Q: What is the target, and where does the binder sit on it?

A: It is a bacterial DpnI domain-containing protein. A 68-residue helical minibinder lies across a site made of strands, loops and part of a helix.

Q: Here is the target: MATERQQLGEWGEKLVLGACNCPSCKRTSTLKQLPNNFKCADLICDFCGYLAQVKSASVVDEKEMPKSILGAAWGPQSERMDAGIYFPLFVVLKRKSTNDWTIYFLPADLQTPEMFKARKPLSENARRAGWQGYLIDCNSVRDRFVQLQSSSKTF

And the starting binder: NRFARRFASMSFDELLELLATLSSKYQIKFSKLLARSNAQKGPSKSAAERLREFLAEIFENDPELRRR

How do they meet?

A: The binder's helix 2 lies along target Leu34, Pro35, Phe38 and Ile44. Helix 3 reaches target Ile85 and Phe87, and helix 4 hydrogen-bonds to the backbone of target Phe47 and Cys48. All structures and binding outcomes here are computed, with no measurements behind them. Each variant is built on the best design so far, the incumbent, and compared with it.

Q: What does A35R do in the binder's helix 3?

A: The predicted effect is neutral, so the starting design stays. Ala35 has no lasting contact, while arginine reaches the backbone of target Tyr86. That hydrogen bond brings no evident benefit.

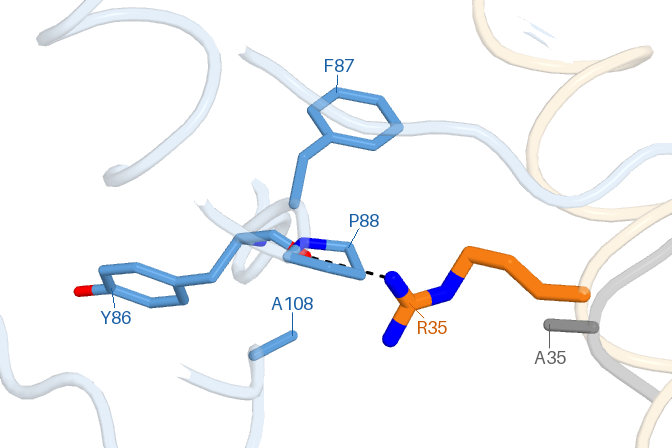
A35R near target Tyr86 and Phe87, with the old side chain gray, the new one orange and target residues blue. Each close-up shows one of several predicted models, with close polar atoms joined by dashes; the description keeps to bonds found in a majority of the models.

Q: What about E17Q, I28F and S31E?

A: This variant is far more likely to bind, by the model, and becomes the incumbent. Gln17 touches target Pro35 as glutamate did. Phe28 trades isoleucine's contact with target Ile85 for Glu79, Arg80 and Ala83 on the target helix. Glu31 keeps serine's contact with target Phe87, adds Leu51 and forms a salt bridge with Arg80. A broad ring and a complementary charge plausibly suit this patch, though no substitution can be credited alone.

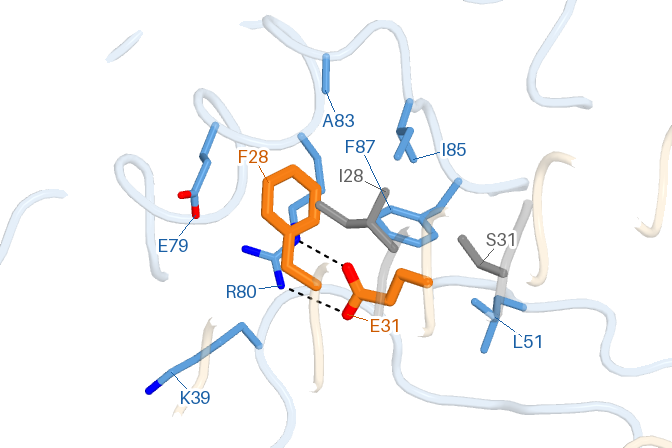
I28F and S31E beside target Leu51, Glu79, Arg80, Ala83 and Phe87.

Q: And F12L, Q17Y, S24N and L34H?

A: The predicted effect is strongly negative. Leu12 keeps target Asp46 but loses Lys32 and Ile44, which the larger ring reached, and Tyr17 only grazes target Pro35. Asn24 gains hydrogen bonds to target Glu79 and Arg80, and His34 to the backbone of target Gly49 and Tyr50. These polar gains may not repay the lost hydrophobic contact.

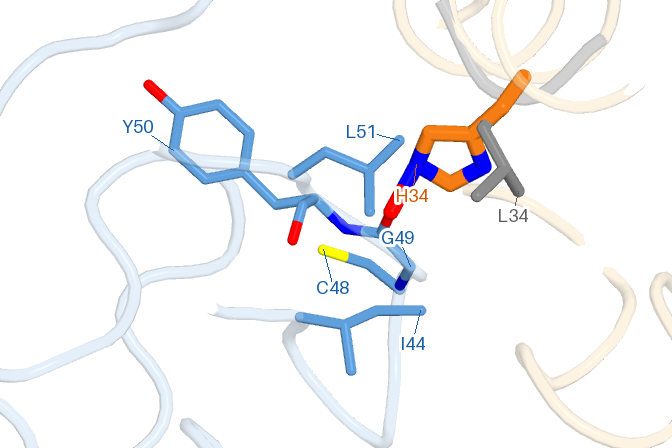
L34H with target Gly49, Tyr50 and Leu51.

Q: How do L19Q, F28M, N38M and A47F fare?

A: By the model, they leave the design much less likely to bind. Gln19 still meets target Phe38, Met28 exchanges target Ala83 for Ile85, and Met38 settles against target Cys48 and Tyr50. In helix 4, the binder's new Phe47 reaches target Ile44 and Gly49 but loses alanine's backbone hydrogen bond with target Phe47, one possible cause among several.

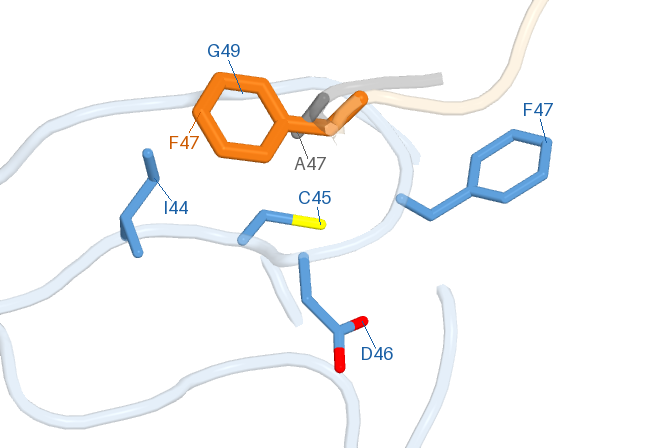
A47F near target Ile44, Phe47 and Gly49.

Q: What follows from A20H, E31M, N38Y and A47K?

A: A large negative predicted effect. The binder cannot be placed reliably, so its new contacts are unknown. Methionine cannot keep Glu31's salt bridge to target Arg80, and bulky residues replace two alanines that lay close to the target backbone. Either could contribute.

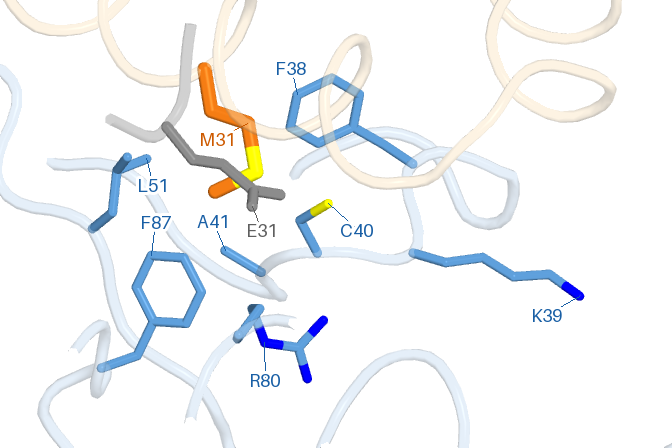
E31M with target Leu51, Arg80 and Phe87.

Q: What about L16Y, L19Y and A47F?

A: The variant is less likely to bind, by the model. The binder shifts: Tyr16 leaves target Leu34 and hydrogen-bonds to Asn37 and the Phe38 backbone, while Tyr19 hardly reaches that Phe38. The binder's Phe47 loses its backbone bond and lies against target Leu34, Pro35, Phe38 and Ile44. The added rings seem to fit only in a different pose.

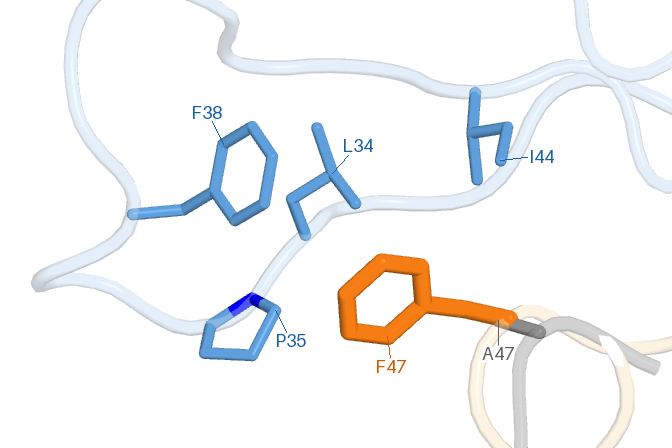
A47F near target Leu34, Pro35, Phe38 and Ile44, with the old binder laid onto the new pose.

Q: And A20I, F28L and K32R?

A: Here the predicted effect is negative. Ile20 loses alanine's backbone hydrogen bond to target Asn37, Leu28 falls short of target Ala83, and Arg32 touches target Ile85 as lysine did. Extra bulk at 20 or reduced coverage at 28 may be responsible.

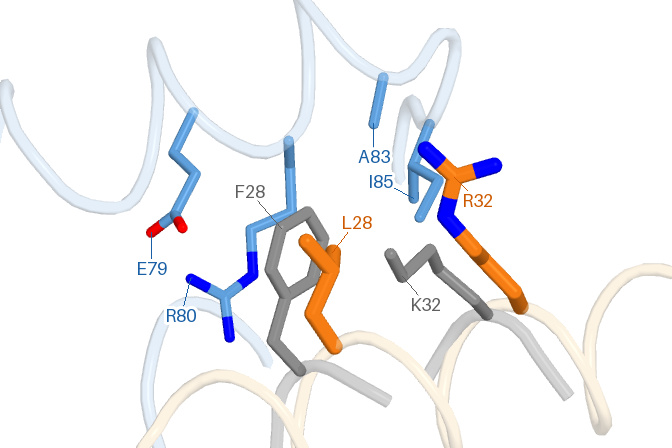
F28L and K32R beside target Glu79, Arg80, Ala83 and Ile85.

Q: What does A47F do alone?

A: It makes binding far less likely, by the model. The ring adds contact with target Ile44 and Gly49, but the backbone hydrogen bond to target Phe47 disappears. A large side chain probably holds the two backbones apart.

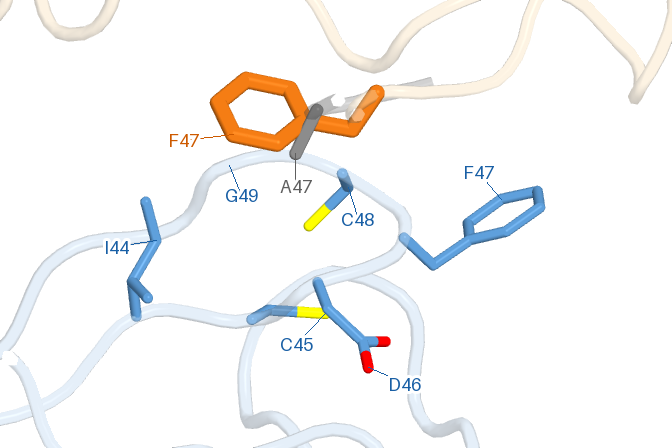
A47F with target Ile44, Asp46, Phe47 and Gly49.

Q: What about N38V, in helix 3?

A: The prediction is essentially unchanged, and the incumbent stays. Asn38 only brushes target Cys48, Gly49 and Tyr50. Valine rests against Tyr50, but binder Glu31 loses target Phe87, so the changes may cancel.

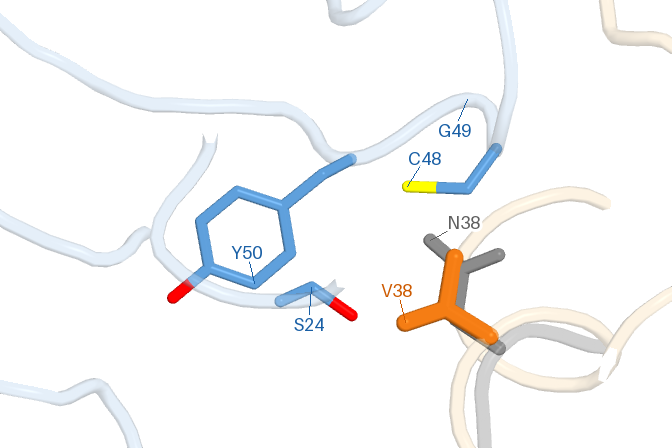
N38V near target Cys48, Gly49 and Tyr50.

Q: How about L16W, Q27D, K32Y and R50F?

A: The predicted effect is heavily negative, and no trustworthy arrangement emerges. Leu16 lay against target Leu34 and Pro35, Gln27 against Phe38 and Lys32 against Ile85, while Arg50 bonded to the target's Cys48 backbone. Crowding by tryptophan or a charge beside Phe38 could matter, but the cause is unresolved.

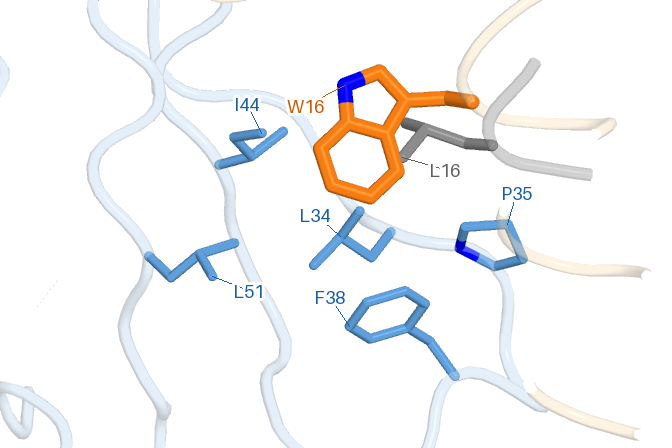
L16W beside target Leu34, Pro35 and Phe38.

Q: And R50F by itself?

A: It is about as likely to bind as the incumbent, by the model, and is not kept. Phenylalanine gives up the hydrogen bond to target Cys48 and finds no stable partner. That bond appears dispensable, and this substitution alone does not account for the previous result.

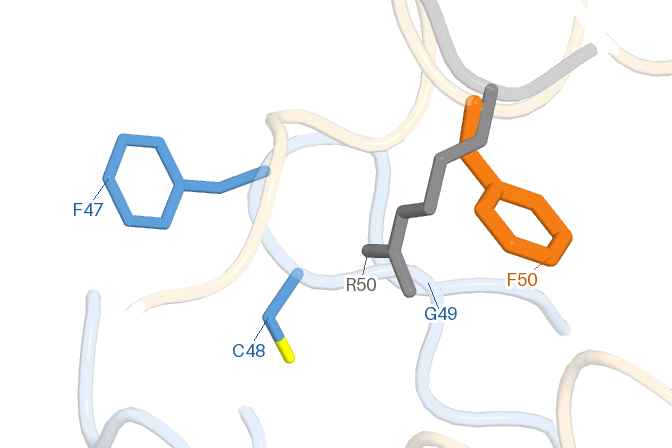
R50F near target Phe47, Cys48 and Gly49.

Q: What happens with E31K?

A: By the model, binding becomes much less likely, and the binder's position is uncertain. Glu31 paired with target Arg80, so lysine presumably replaces attraction with repulsion.

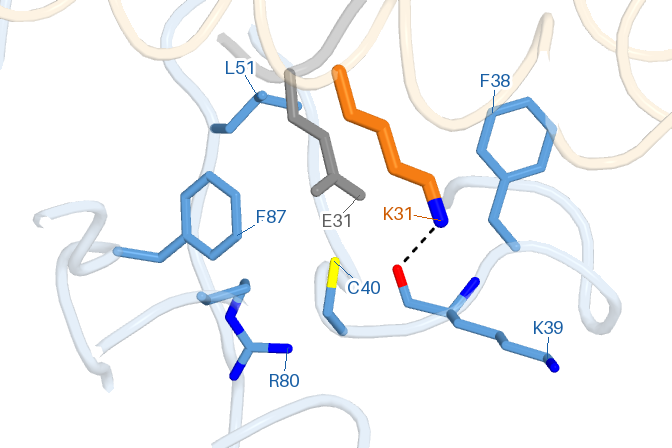
E31K with target Lys39, Leu51, Arg80 and Phe87.

Q: What about L19D, F28A, E31D and R50Q?

A: The predicted effect is sharply negative, again without a dependable pose. Asp19 puts a charge where leucine met target Phe38, and Ala28 removes the ring from the target helix. Asp31 keeps its charge but may be too short for target Arg80, and Gln50 replaces the arginine that bonded to target Cys48. Their shares cannot be separated.

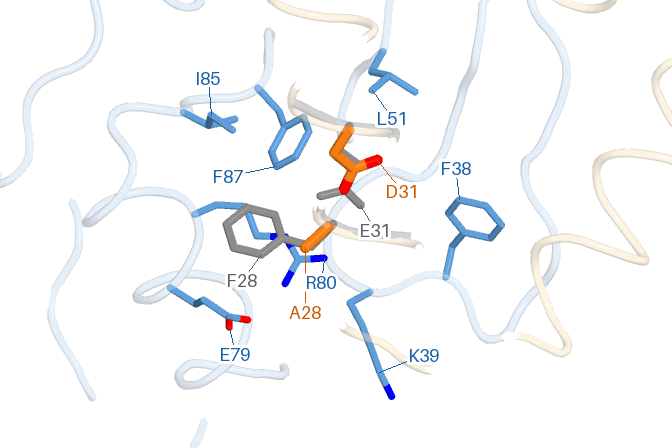
E31D and F28A near target Glu79, Arg80 and Phe87, with the variant laid onto the earlier design's pose.

Q: And A47D?

A: This variant is far less likely to bind, by the model. Aspartate hydrogen-bonds to the backbone of target Gly49, but the backbone bond with target Phe47 is lost. It also sits against target Asp46, where like charges probably repel.

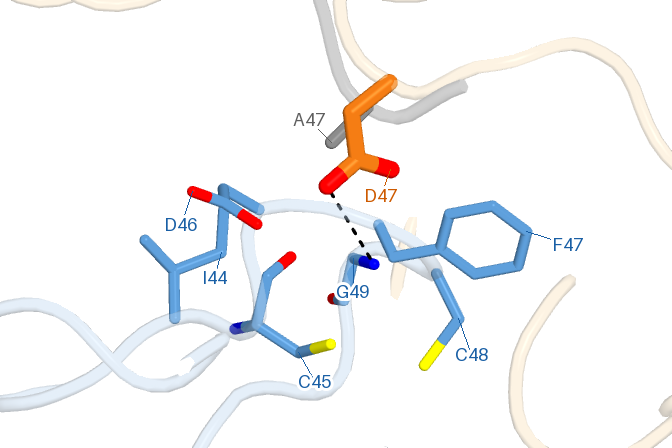
A47D beside target Asp46, Phe47, Cys48 and Gly49.

Q: How do F12N, Q17Y, F28H and F30Y fare?

A: Together they have a large negative predicted effect. Asn12 lets go of target Lys32, Ile44 and Asp46, and His28 retains only Arg80 on the target helix. Tyr17 adds target Asn37, while Tyr30, like phenylalanine, just skims target Ile44. Losing the hydrophobic rings at 12 and 28 is a plausible explanation.

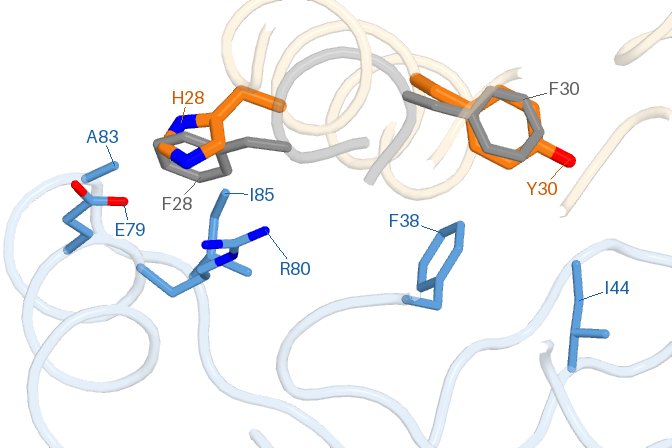
F28H and F30Y with target Ile44, Glu79, Arg80 and Ala83.

Q: What does A47V do?

A: Its predicted effect is positive, and it becomes the incumbent. Valine keeps the backbone hydrogen bond and the contact with target Asp46, and adds contact with target Phe47 and Gly49. It seems to fill space without displacing the backbone, as phenylalanine and aspartate apparently do.

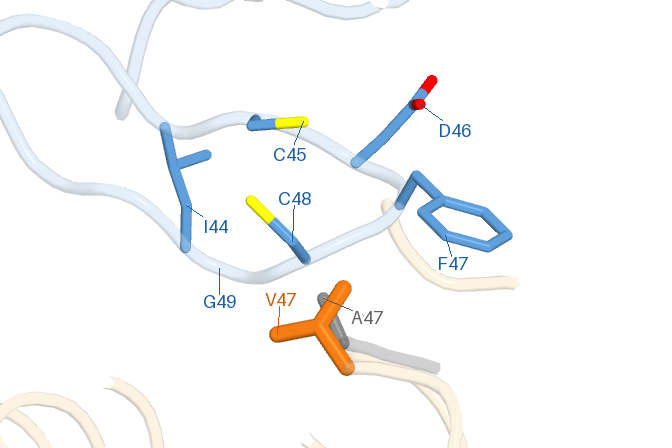
A47V with target Asp46, Phe47 and Gly49.

Q: What about E31Y, K32R and N38R?

A: The predicted effect is roughly nil, so the incumbent stays. Tyr31 forfeits the salt bridge but keeps target Leu51 and Phe87, adds Phe38 and Ala41, and bonds to the Lys39 backbone. Arg32 bonds to the target's Ala83 backbone, and Arg38 lies along target Cys48 to Tyr50. These gains may compensate, so the salt bridge looks replaceable in this combination.

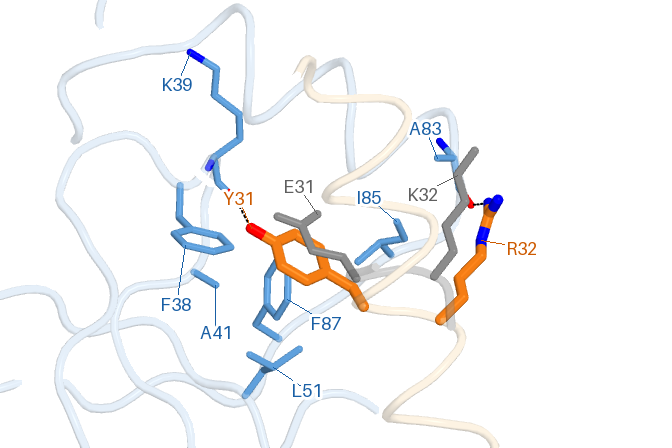
E31Y and K32R near target Phe38, Lys39, Leu51, Ala83 and Phe87.

Q: And A20G, L33F, R36E and P43R?

A: The design is more likely to bind, by the model, and takes over as incumbent. Gly20 keeps the backbone bond to target Asn37 while shedding contact with Pro35 and Phe38. Phe33, Glu36 and Arg43 make no persistent target contact. Elsewhere, binder Gln27 bonds to target Asn37, Phe28 gains target Ile85 and Phe30 gains target Phe38, while binder Leu16 and Lys32 lose their contacts. The binder may settle differently, but the contacts do not reveal which substitution helps.

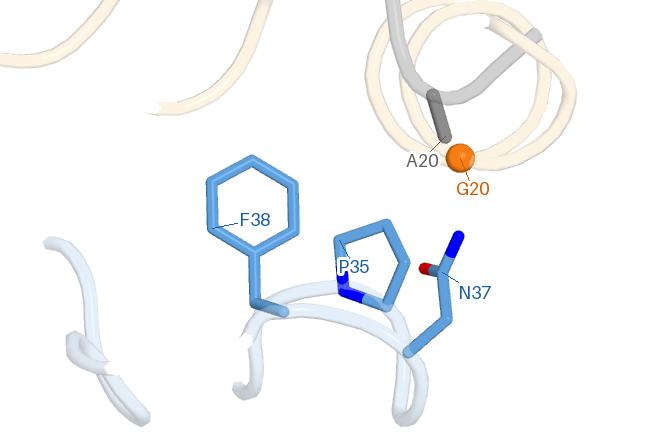
A20G beside target Pro35, Asn37 and Phe38.

Q: Which design is best overall?

A: That one, which carries E17Q, A20G, I28F, S31E, L33F, R36E, P43R and A47V. By the model, it is far more likely to bind than the starting design, and its interface is predicted with confidence.

Its sequence is: NRFARRFASMSFDELLQLLGTLSSKYQFKFEKFLAESNAQKGRSKSVAERLREFLAEIFENDPELRRR

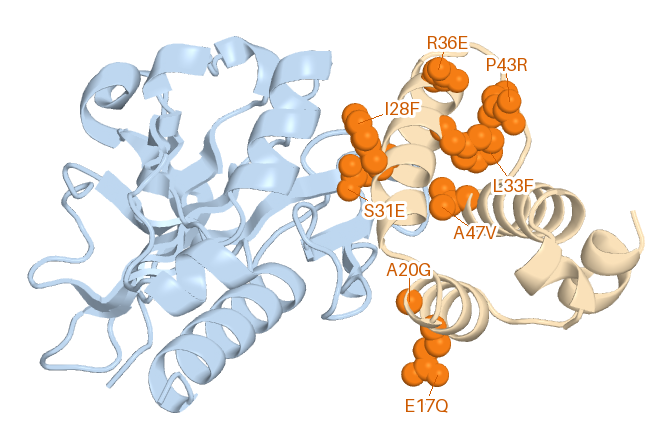
The final complex, with the target pale blue, the binder pale orange and side chains that differ from the start as orange spheres.

Q: What does this target want from a binder?

A: The predictions favor hydrophobic coverage, with binder Phe12 on target Ile44 and Asp46, Leu19 and Phe30 on target Phe38, Leu34 on target Ile44 and Leu51, and Phe28 across the target helix. They also favor a small residue at binder position 20, with Gln27 nearby, both bonding to the target's Asn37 loop. These preferences rest on contacts and combined substitutions.

The firmest evidence concerns binder positions 31 and 47. At 31, the predictions favor glutamate facing target Arg80, tolerate tyrosine alongside other changes and disfavor lysine. At 47, they favor compact, nonpolar valine against target Asp46 to Gly49, and argue against a bulky ring or a negative charge. Binder positions 35, 38 and 50 appear more forgiving, and an extra hydrogen bond alone is no assurance of better predicted binding.